Side-chain replacements in a minibinder for an Emticicia response regulator

The target is a LytR/AlgR family response regulator transcription factor from Emticicia.

Target sequence: MTQINLNFKTSILPNEMMYFVAGINYTIIYYKNRTEIICVPLKKIEEKLQSYPFCRIHKSYLVNVNYMSDRKTRYLIEMTDNSILTISRRKTSAFKKFLKKNASVKALTKKRVINADYPAPESK

Starting binder sequence: HLRAARRALLRRLLARLARILRNMLRRRSAGVREDFQRFKNVLVRLVLIAMGGGGDDDDDDDDDDDDAEYNDAIIEAAMRYHRRARRVYLAAQ

This is the structural model for those sequences.
Amino acid sequence: MTQINLNFKTSILPNEMMYFVAGINYTIIYYKNRTEIICVPLKKIEEKLQSYPFCRIHKSYLVNVNYMSDRKTRYLIEMTDNSILTISRRKTSAFKKFLKKNASVKALTKKRVINADYPAPESK
Amino acid sequence: HLRAARRALLRRLLARLARILRNMLRRRSAGVREDFQRFKNVLVRLVLIAMGGGGDDDDDDDDDDDDAEYNDAIIEAAMRYHRRARRVYLAAQ
């Protein structure tokens, strides 16, 4: 597990992060069970997480796609904690491509798990 | 005027979200899952309209809309309702 330093005071493990939300001069970190506020611009966090499955879906949202449970439309995703986040219009094409790249790896793992838990597809 | 018609539609959808949330707050856990799904379906439609209609393109973004402040306020209110609806749903599980 590689720690990523967001500033001199805060380090994270990328696999424990669900998503980040930008405020005016701060960013809220959403862990599975808690939140934290740091004074680091979302753009800097995005740069530090380039090699991880994080995608900038909105000027305000950077999301770990491993914690996405559903894509409601091209403009909305649902996270595993049932949070819903908007995808900006100009980001929808890039996000679709990102999911395609990431889905080839994730689909190998998710197919085994999702076939166990997933509602049946509309085969009928 | 097209802008006024879109605003009226967005207000109707927002009011429908509020009504579904009110029903969720009143109901026992047995009906809450269906209500939350209905809420999410209406939210999807609201966001598609407010974000510019859902063409699968391209480089147009939603900030070139001269009604963008209104649309953002509607989305923000809807997302506040969703956060409440989510809490009700999770509490009922």

All structures and binding effects described here are computed predictions, not measurements.

Does G55I/Y89Q in the binder compromise recognition of the target?

Prediction: Yes, severely. In the starting design, which remains the incumbent (the best so far), the backbone of loop residue G55 hydrogen-bonds to target R74, while Y89 in helix 4 just grazes target N82. The variant has no reliable bound pose. Isoleucine may restrict the loop, but the two replacements cannot be judged separately.

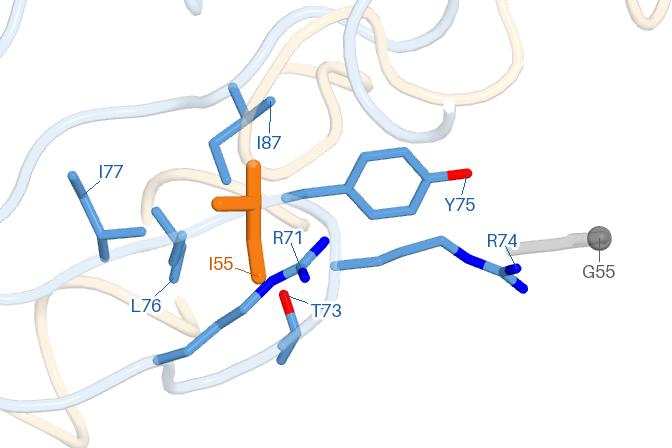
G55I laid onto the earlier pose near target T73, R74 and Y75, with the old side chain gray, the new one orange and target residues blue. The close-ups each come from a single predicted structure, whose polar contacts are dashed; the discussion ignores those that don't recur across predictions.

Suppose Y89N were introduced into the binder. What would happen to its binding?

Prediction: It would probably weaken greatly. No convincing pose is found, which the faint contact between binder Y89 and target N82 does not explain. Losing this tyrosine may also have hurt the previous variant.

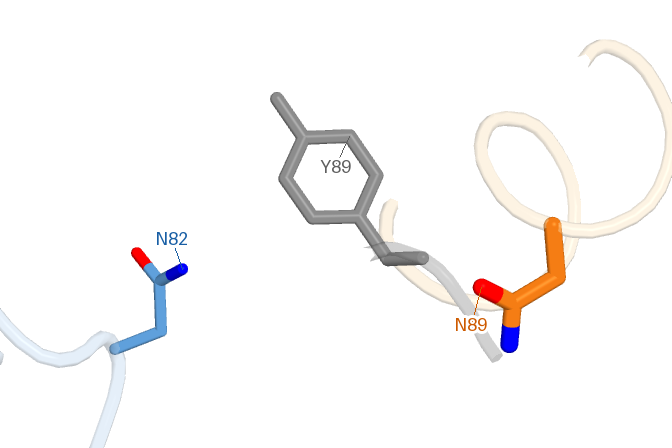
Y89N beside target N82.

Would M51E tighten or loosen the binder's grip on the target?

Prediction: Loosen it, by a wide margin. Binder M51, in helix 2, rests against target Y75 and S88, and with glutamate the placement becomes uncertain. A charged carboxylate is probably a poor substitute for a nonpolar chain lying against the tyrosine.

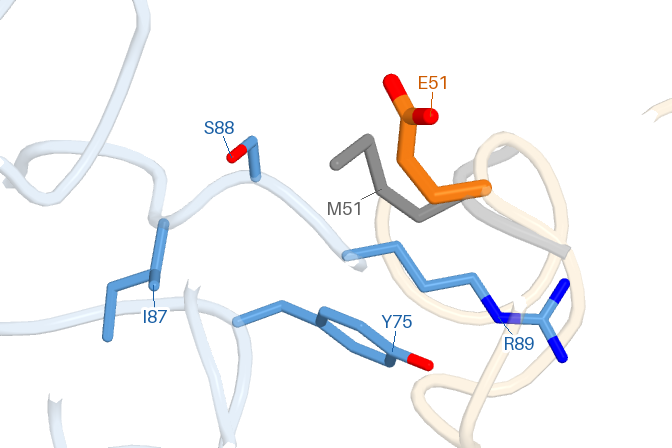
M51E laid onto the earlier pose near target Y75, S88 and R89.

Does F36Y/M79Q help or hurt?

Prediction: Neither. In binder helix 2, F36 has no steady contact, whereas Y36 hydrogen-bonds to the backbone of target N82. In helix 4, Q79 trades methionine's packing on target I84 for a hydrogen bond to that residue's backbone. Binder V44 also reaches target K72. The new bonds may only repay the cost of taking polar groups out of water, and the variant is not kept.

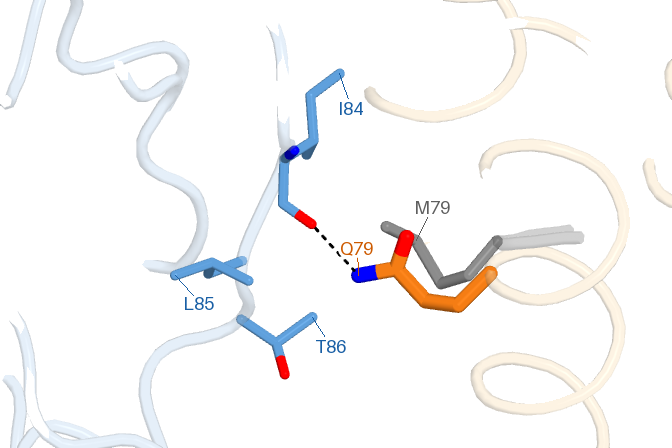
M79Q beside target I84, L85 and T86.

Briefly: G54Y and binding?

Prediction: No real effect. Binder G54 sits in the loop without a lasting target contact, and tyrosine only brushes target R74, Y75 and R89. The ring seems to bury too little surface to matter, and the incumbent stays.

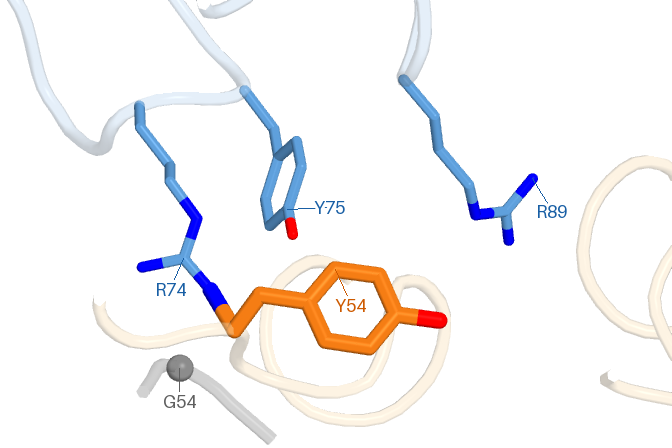
G54Y near target R74, Y75 and R89, with the old binder laid onto the new pose.

After K40N, does binding to the target go down?

Prediction: Yes, it goes down. Binder K40, in helix 2, forms a salt bridge with target E78 and lies against target I84, though it is also near the like-charged target K72. The variant cannot be placed with confidence. Short, neutral asparagine would remove that repulsion, but the lysine's reach and charge pairing appear to be worth more.

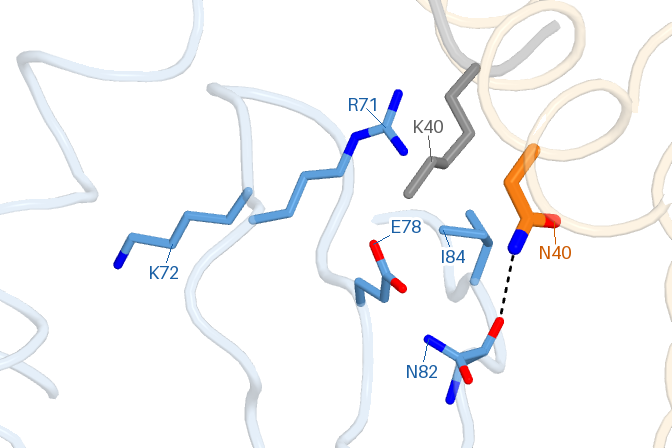
K40N near target K72, E78 and I84.

Does G55P/R83F compromise recognition of the target?

Prediction: No, recognition improves greatly. Binder R83, in helix 4, has no steady contact, but F83 settles against target V21, Y61 and L85, a hydrophobic patch well suited to an aromatic ring. P55 gives up glycine's backbone hydrogen bond to target R74.

Elsewhere, binder K40 and H82 gain hydrogen bonds to the backbones of target N82 and I84, respectively, and binder R86 gains one to target Y19. Packing is lost between binder V44 and target T73, binder L48 and target Y75, and binder M79 and target I84. The new ring is a plausible source of the gain, though neither replacement is tested alone. Both are carried forward in the new incumbent.

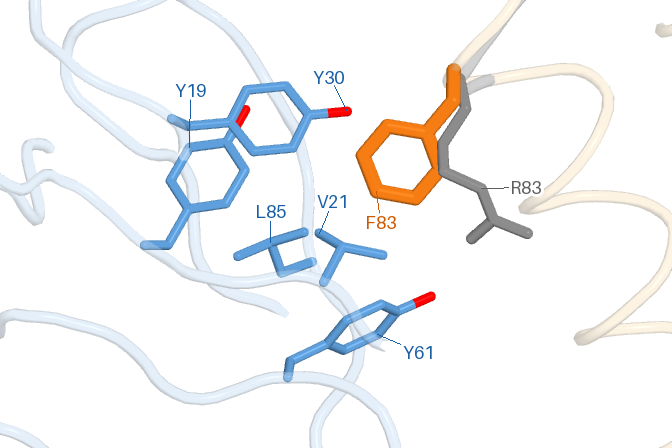
R83F near target V21, Y61 and L85, with the old binder laid onto the new pose.

Suppose L48T/F83W were introduced. What would happen to binding?

Prediction: Probably little change at all. In binder helix 2, L48 packs against target T73, while the smaller T48 only skims target Y75. Binder W83 keeps the phenylalanine's partners and extends to target Y19, Y30 and S83. The patch seems to have room for a larger ring, although a gain there could be masking a loss at binder position 48. The incumbent is unchanged.

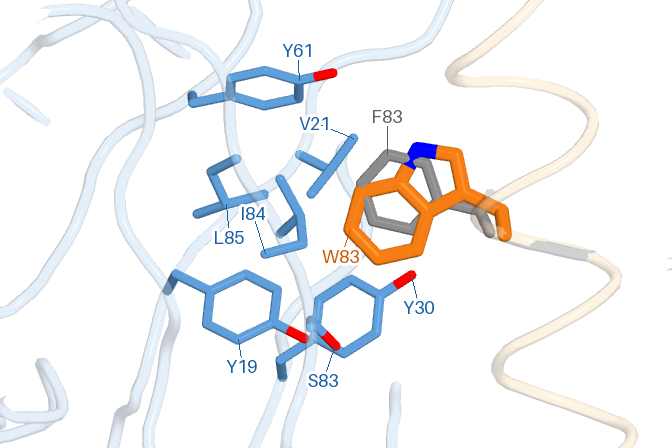
F83W among target Y19, V21, Y30, Y61 and L85.

Would M79Q on its own tighten or loosen the grip on the target?

Prediction: Loosen it. In the incumbent, binder M79 lies against target L85 and T86. Glutamine touches target Y61 and hydrogen-bonds to the backbones of target I84 and T86 and to the T86 side chain. Binder I75 also meets target T86, but the pose shifts, and binder F36 and Y89 lose their contacts with target N82. In this setting, the new bonds seem to come at the expense of the fit elsewhere.

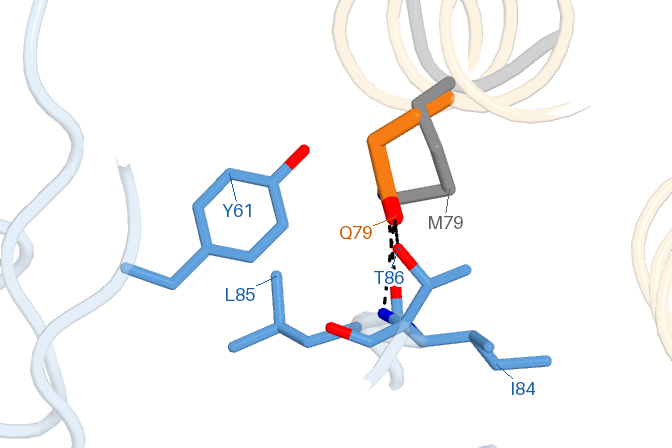
M79Q near target Y61, I84, L85 and T86.

Does R86A help or hurt?

Prediction: It hurts badly. Binder R86, in helix 4, hydrogen-bonds to target Y19 and S83, leans on target Y30 and forms a salt bridge with target D81. Alanine leaves no dependable pose, probably because a methyl group can neither fill this site nor satisfy its polar groups.

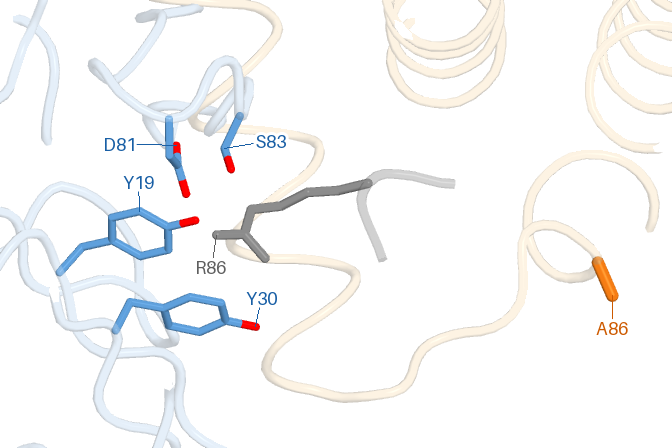
R86A laid onto the earlier pose near target Y19, Y30, D81 and S83.

Briefly: L48Y/Y89K and binding?

Prediction: The pair impairs it severely. In the incumbent, binder L48 sits against target T73 and binder Y89 hydrogen-bonds to target N82. The variant has no well-defined pose. Crowding by the new tyrosine is possible, but the blame cannot be assigned, and every variant lacking binder Y89 has fared poorly.

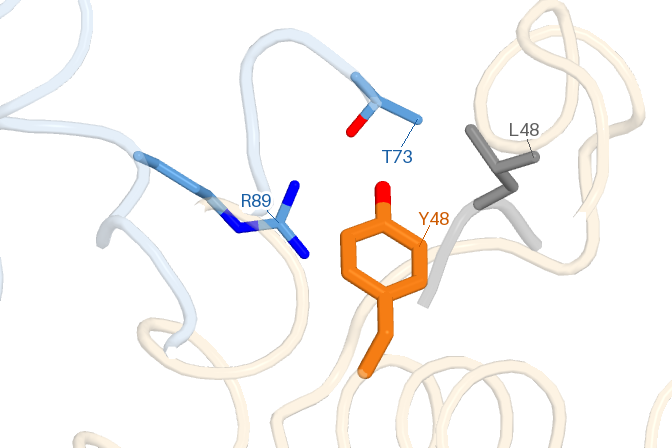
L48Y laid onto the earlier pose near target T73 and R89.

After F83Y, does binding to the target go down?

Prediction: Yes, it drops steeply. Binder Y83 loses the phenylalanine's packing with target V21, Y61 and L85 and touches target Y30 instead, while binder R86 gains packing on target S83. Since the larger tryptophan is accommodated alongside L48T, bulk alone is an unlikely cause. More probably, the hydroxyl at the ring's tip cannot be housed in the hydrophobic patch.

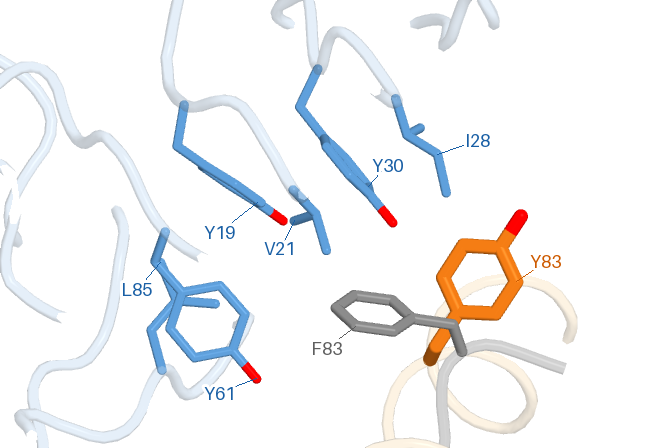
F83Y near target V21, Y30, Y61 and L85.

Does L43Q/R86L compromise recognition of the target?

Prediction: Yes, severely. Binder L43, in helix 2, makes a hydrophobic contact with target I84, and binder R86 has polar partners in target Y19, D81 and S83. The variant has no trustworthy pose. It puts a polar group at the nonpolar contact and a nonpolar group at the polar one, and either mismatch could be responsible.

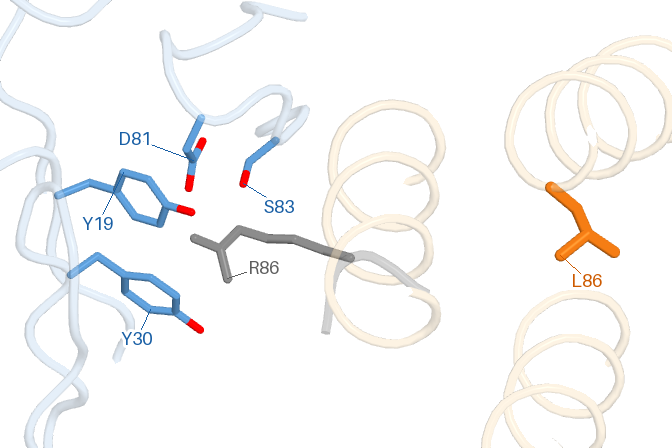
R86L laid onto the earlier pose near target Y19, Y30, D81 and S83.

Suppose R33P/Q37R were introduced. What would happen to binding?

Prediction: It would likely stay about level. Both positions are in binder helix 2, and neither holds a steady target contact before or after, which may be why even a proline is tolerated. Binder Y89 adds packing on target N82, but the variant does not displace the incumbent.

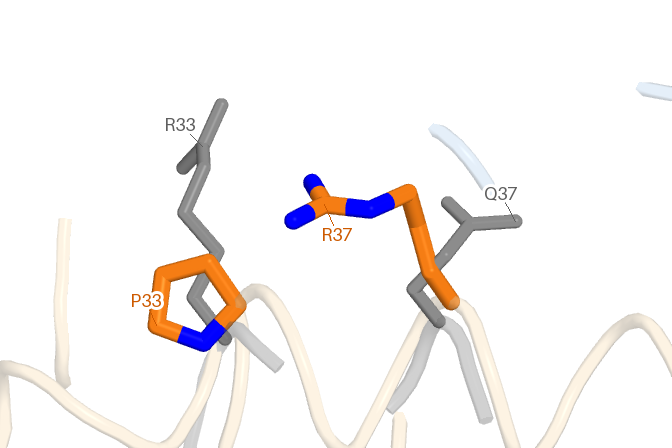
R33P and Q37R, with no target residue close enough to be drawn.

Would R86H tighten or loosen the grip on the target?

Prediction: Tighten it. Binder H86 gives up arginine's salt bridge to target D81, its hydrogen bonds to target Y19 and S83 and its contact with target Y30. Instead, it hydrogen-bonds to the backbone of target D81 and nestles against target D81 and S83. Binder Y89 gains packing on target N82, while binder M51 loses a backbone hydrogen bond to target R89.

The salt bridge thus appears dispensable. A compact ring that both packs and hydrogen-bonds, as alanine and leucine side chains cannot, seems to suit the site better. R86H joins G55P/R83F in the new incumbent.

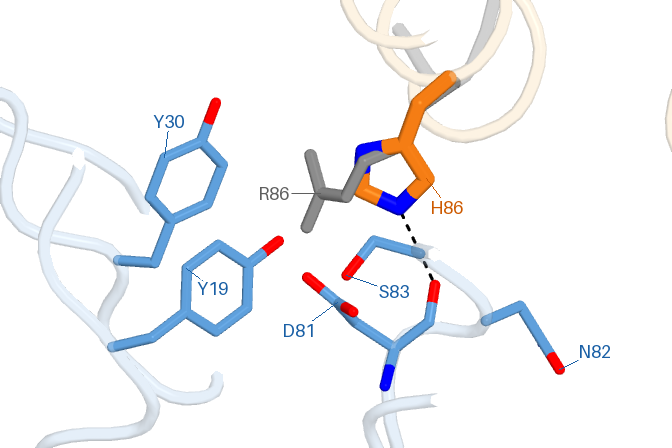
R86H near target D81, N82 and S83.

Does F36Y/M79Q help or hurt this incumbent?

Prediction: Neither. Binder Y36 keeps phenylalanine's packing on target N82 and adds a hydrogen bond to its backbone. Binder Q79 exchanges methionine's packing on target T86 for contact with target Y61 and hydrogen bonds to target T86 and the backbones of target I84 and T86. Binder I75 reaches target T86 and binder H86 bonds to the backbone of target S83, but binder K40 loses its bond to the backbone of target N82. Gains and losses appear to cancel, and the pair is not kept.

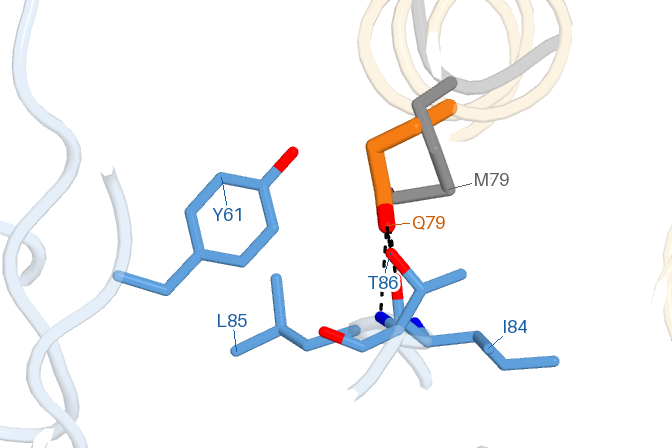
M79Q, from the F36Y/M79Q variant, near target Y61, I84 and T86.

Briefly: D63E/M79Q and binding?

Prediction: Essentially no effect. Binder position 63, in helix 3, has no stable target contact with either acid. Binder Q79 makes the same contacts as in the previous variant, binder I75 again meets target T86, and binder K40 again loses its bond to target N82. The glutamine's extra hydrogen bonds have brought no net gain in any setting, and the incumbent stands.

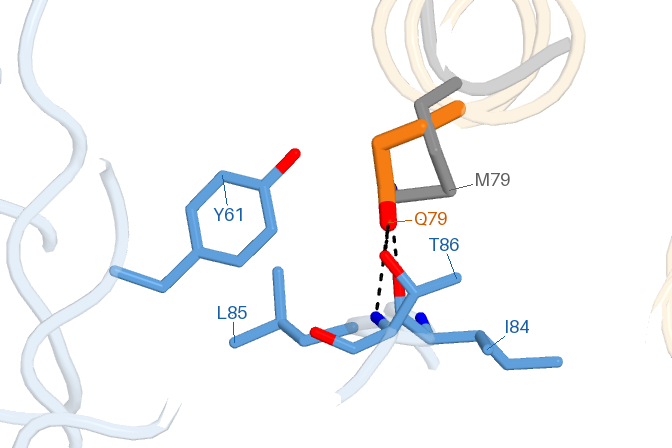
M79Q, from the D63E/M79Q variant, near target Y61, I84 and T86.

After M51L, does binding to the target go down?

Prediction: Yes, sharply. Binder M51 lies against target Y75 and R89, and with leucine no credible pose emerges. As both leucine and glutamate fare poorly here, the site probably favors methionine's long, flexible, unbranched shape as well as its nonpolar character.

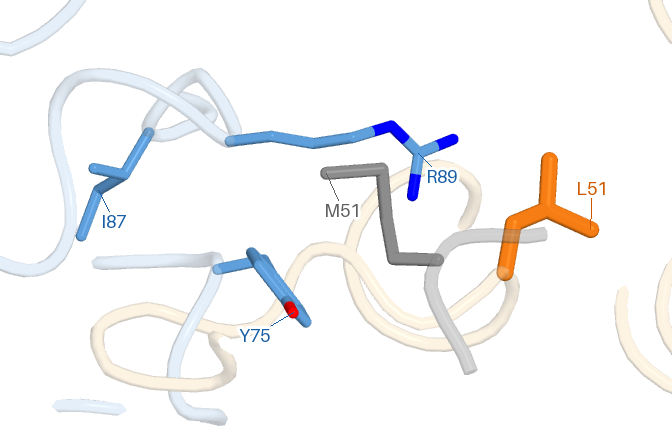
M51L laid onto the earlier pose near target Y75, I87 and R89.

The best design overall is G55P/R83F/R86H, which is predicted to bind far better than the starting design and has a confidently modelled interface.

Final binder sequence: HLRAARRALLRRLLARLARILRNMLRRRSAGVREDFQRFKNVLVRLVLIAMGGGPDDDDDDDDDDDDAEYNDAIIEAAMRYHFRAHRVYLAAQ

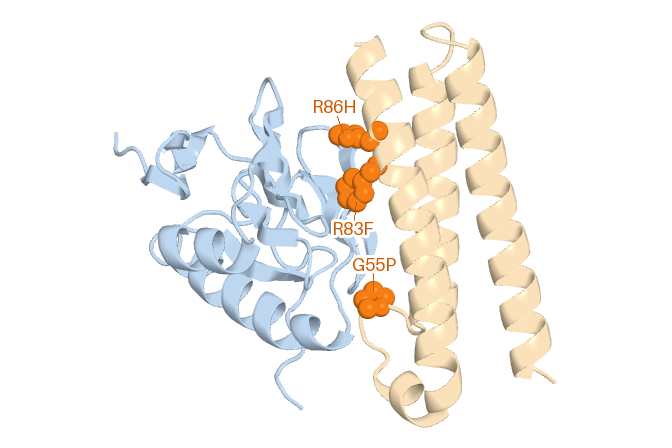
The whole final complex, with the target pale blue, the binder pale orange and the side chains that differ from the start as orange spheres.

The predictions favor a binder that engages this target through helices 2 and 4. On helix 4, they favor phenylalanine at position 83 against target V21, Y61 and L85, with tryptophan a possible alternative. Position 86 does best with histidine beside target D81 and S83, and position 89 with tyrosine beside target N82. On helix 2, they favor lysine at position 40 to pair with target E78, and methionine at position 51 against target Y75 and R89.

The modelled interface also rests on contacts that no variant tests in isolation. Binder F36 packs on target N82, binder L43 and H82 on target I84, binder V44 and V47 on target L76, and binder L48 on target T73. Binder D72 and E76 form salt bridges with target R89 and K59, respectively, and the backbone of binder D57 bonds to target R74.

The predictions argue against tyrosine at binder position 83, alanine at 86, asparagine at 40 or 89, and glutamate or leucine at 51. Glutamine at 79 offers no advantage over methionine and can disturb the pose. Overall, they favor close-fitting nonpolar side chains at the hydrophobic contacts and well-placed polar ones around target E78 to S83, with little to be gained from simply adding hydrogen bonds.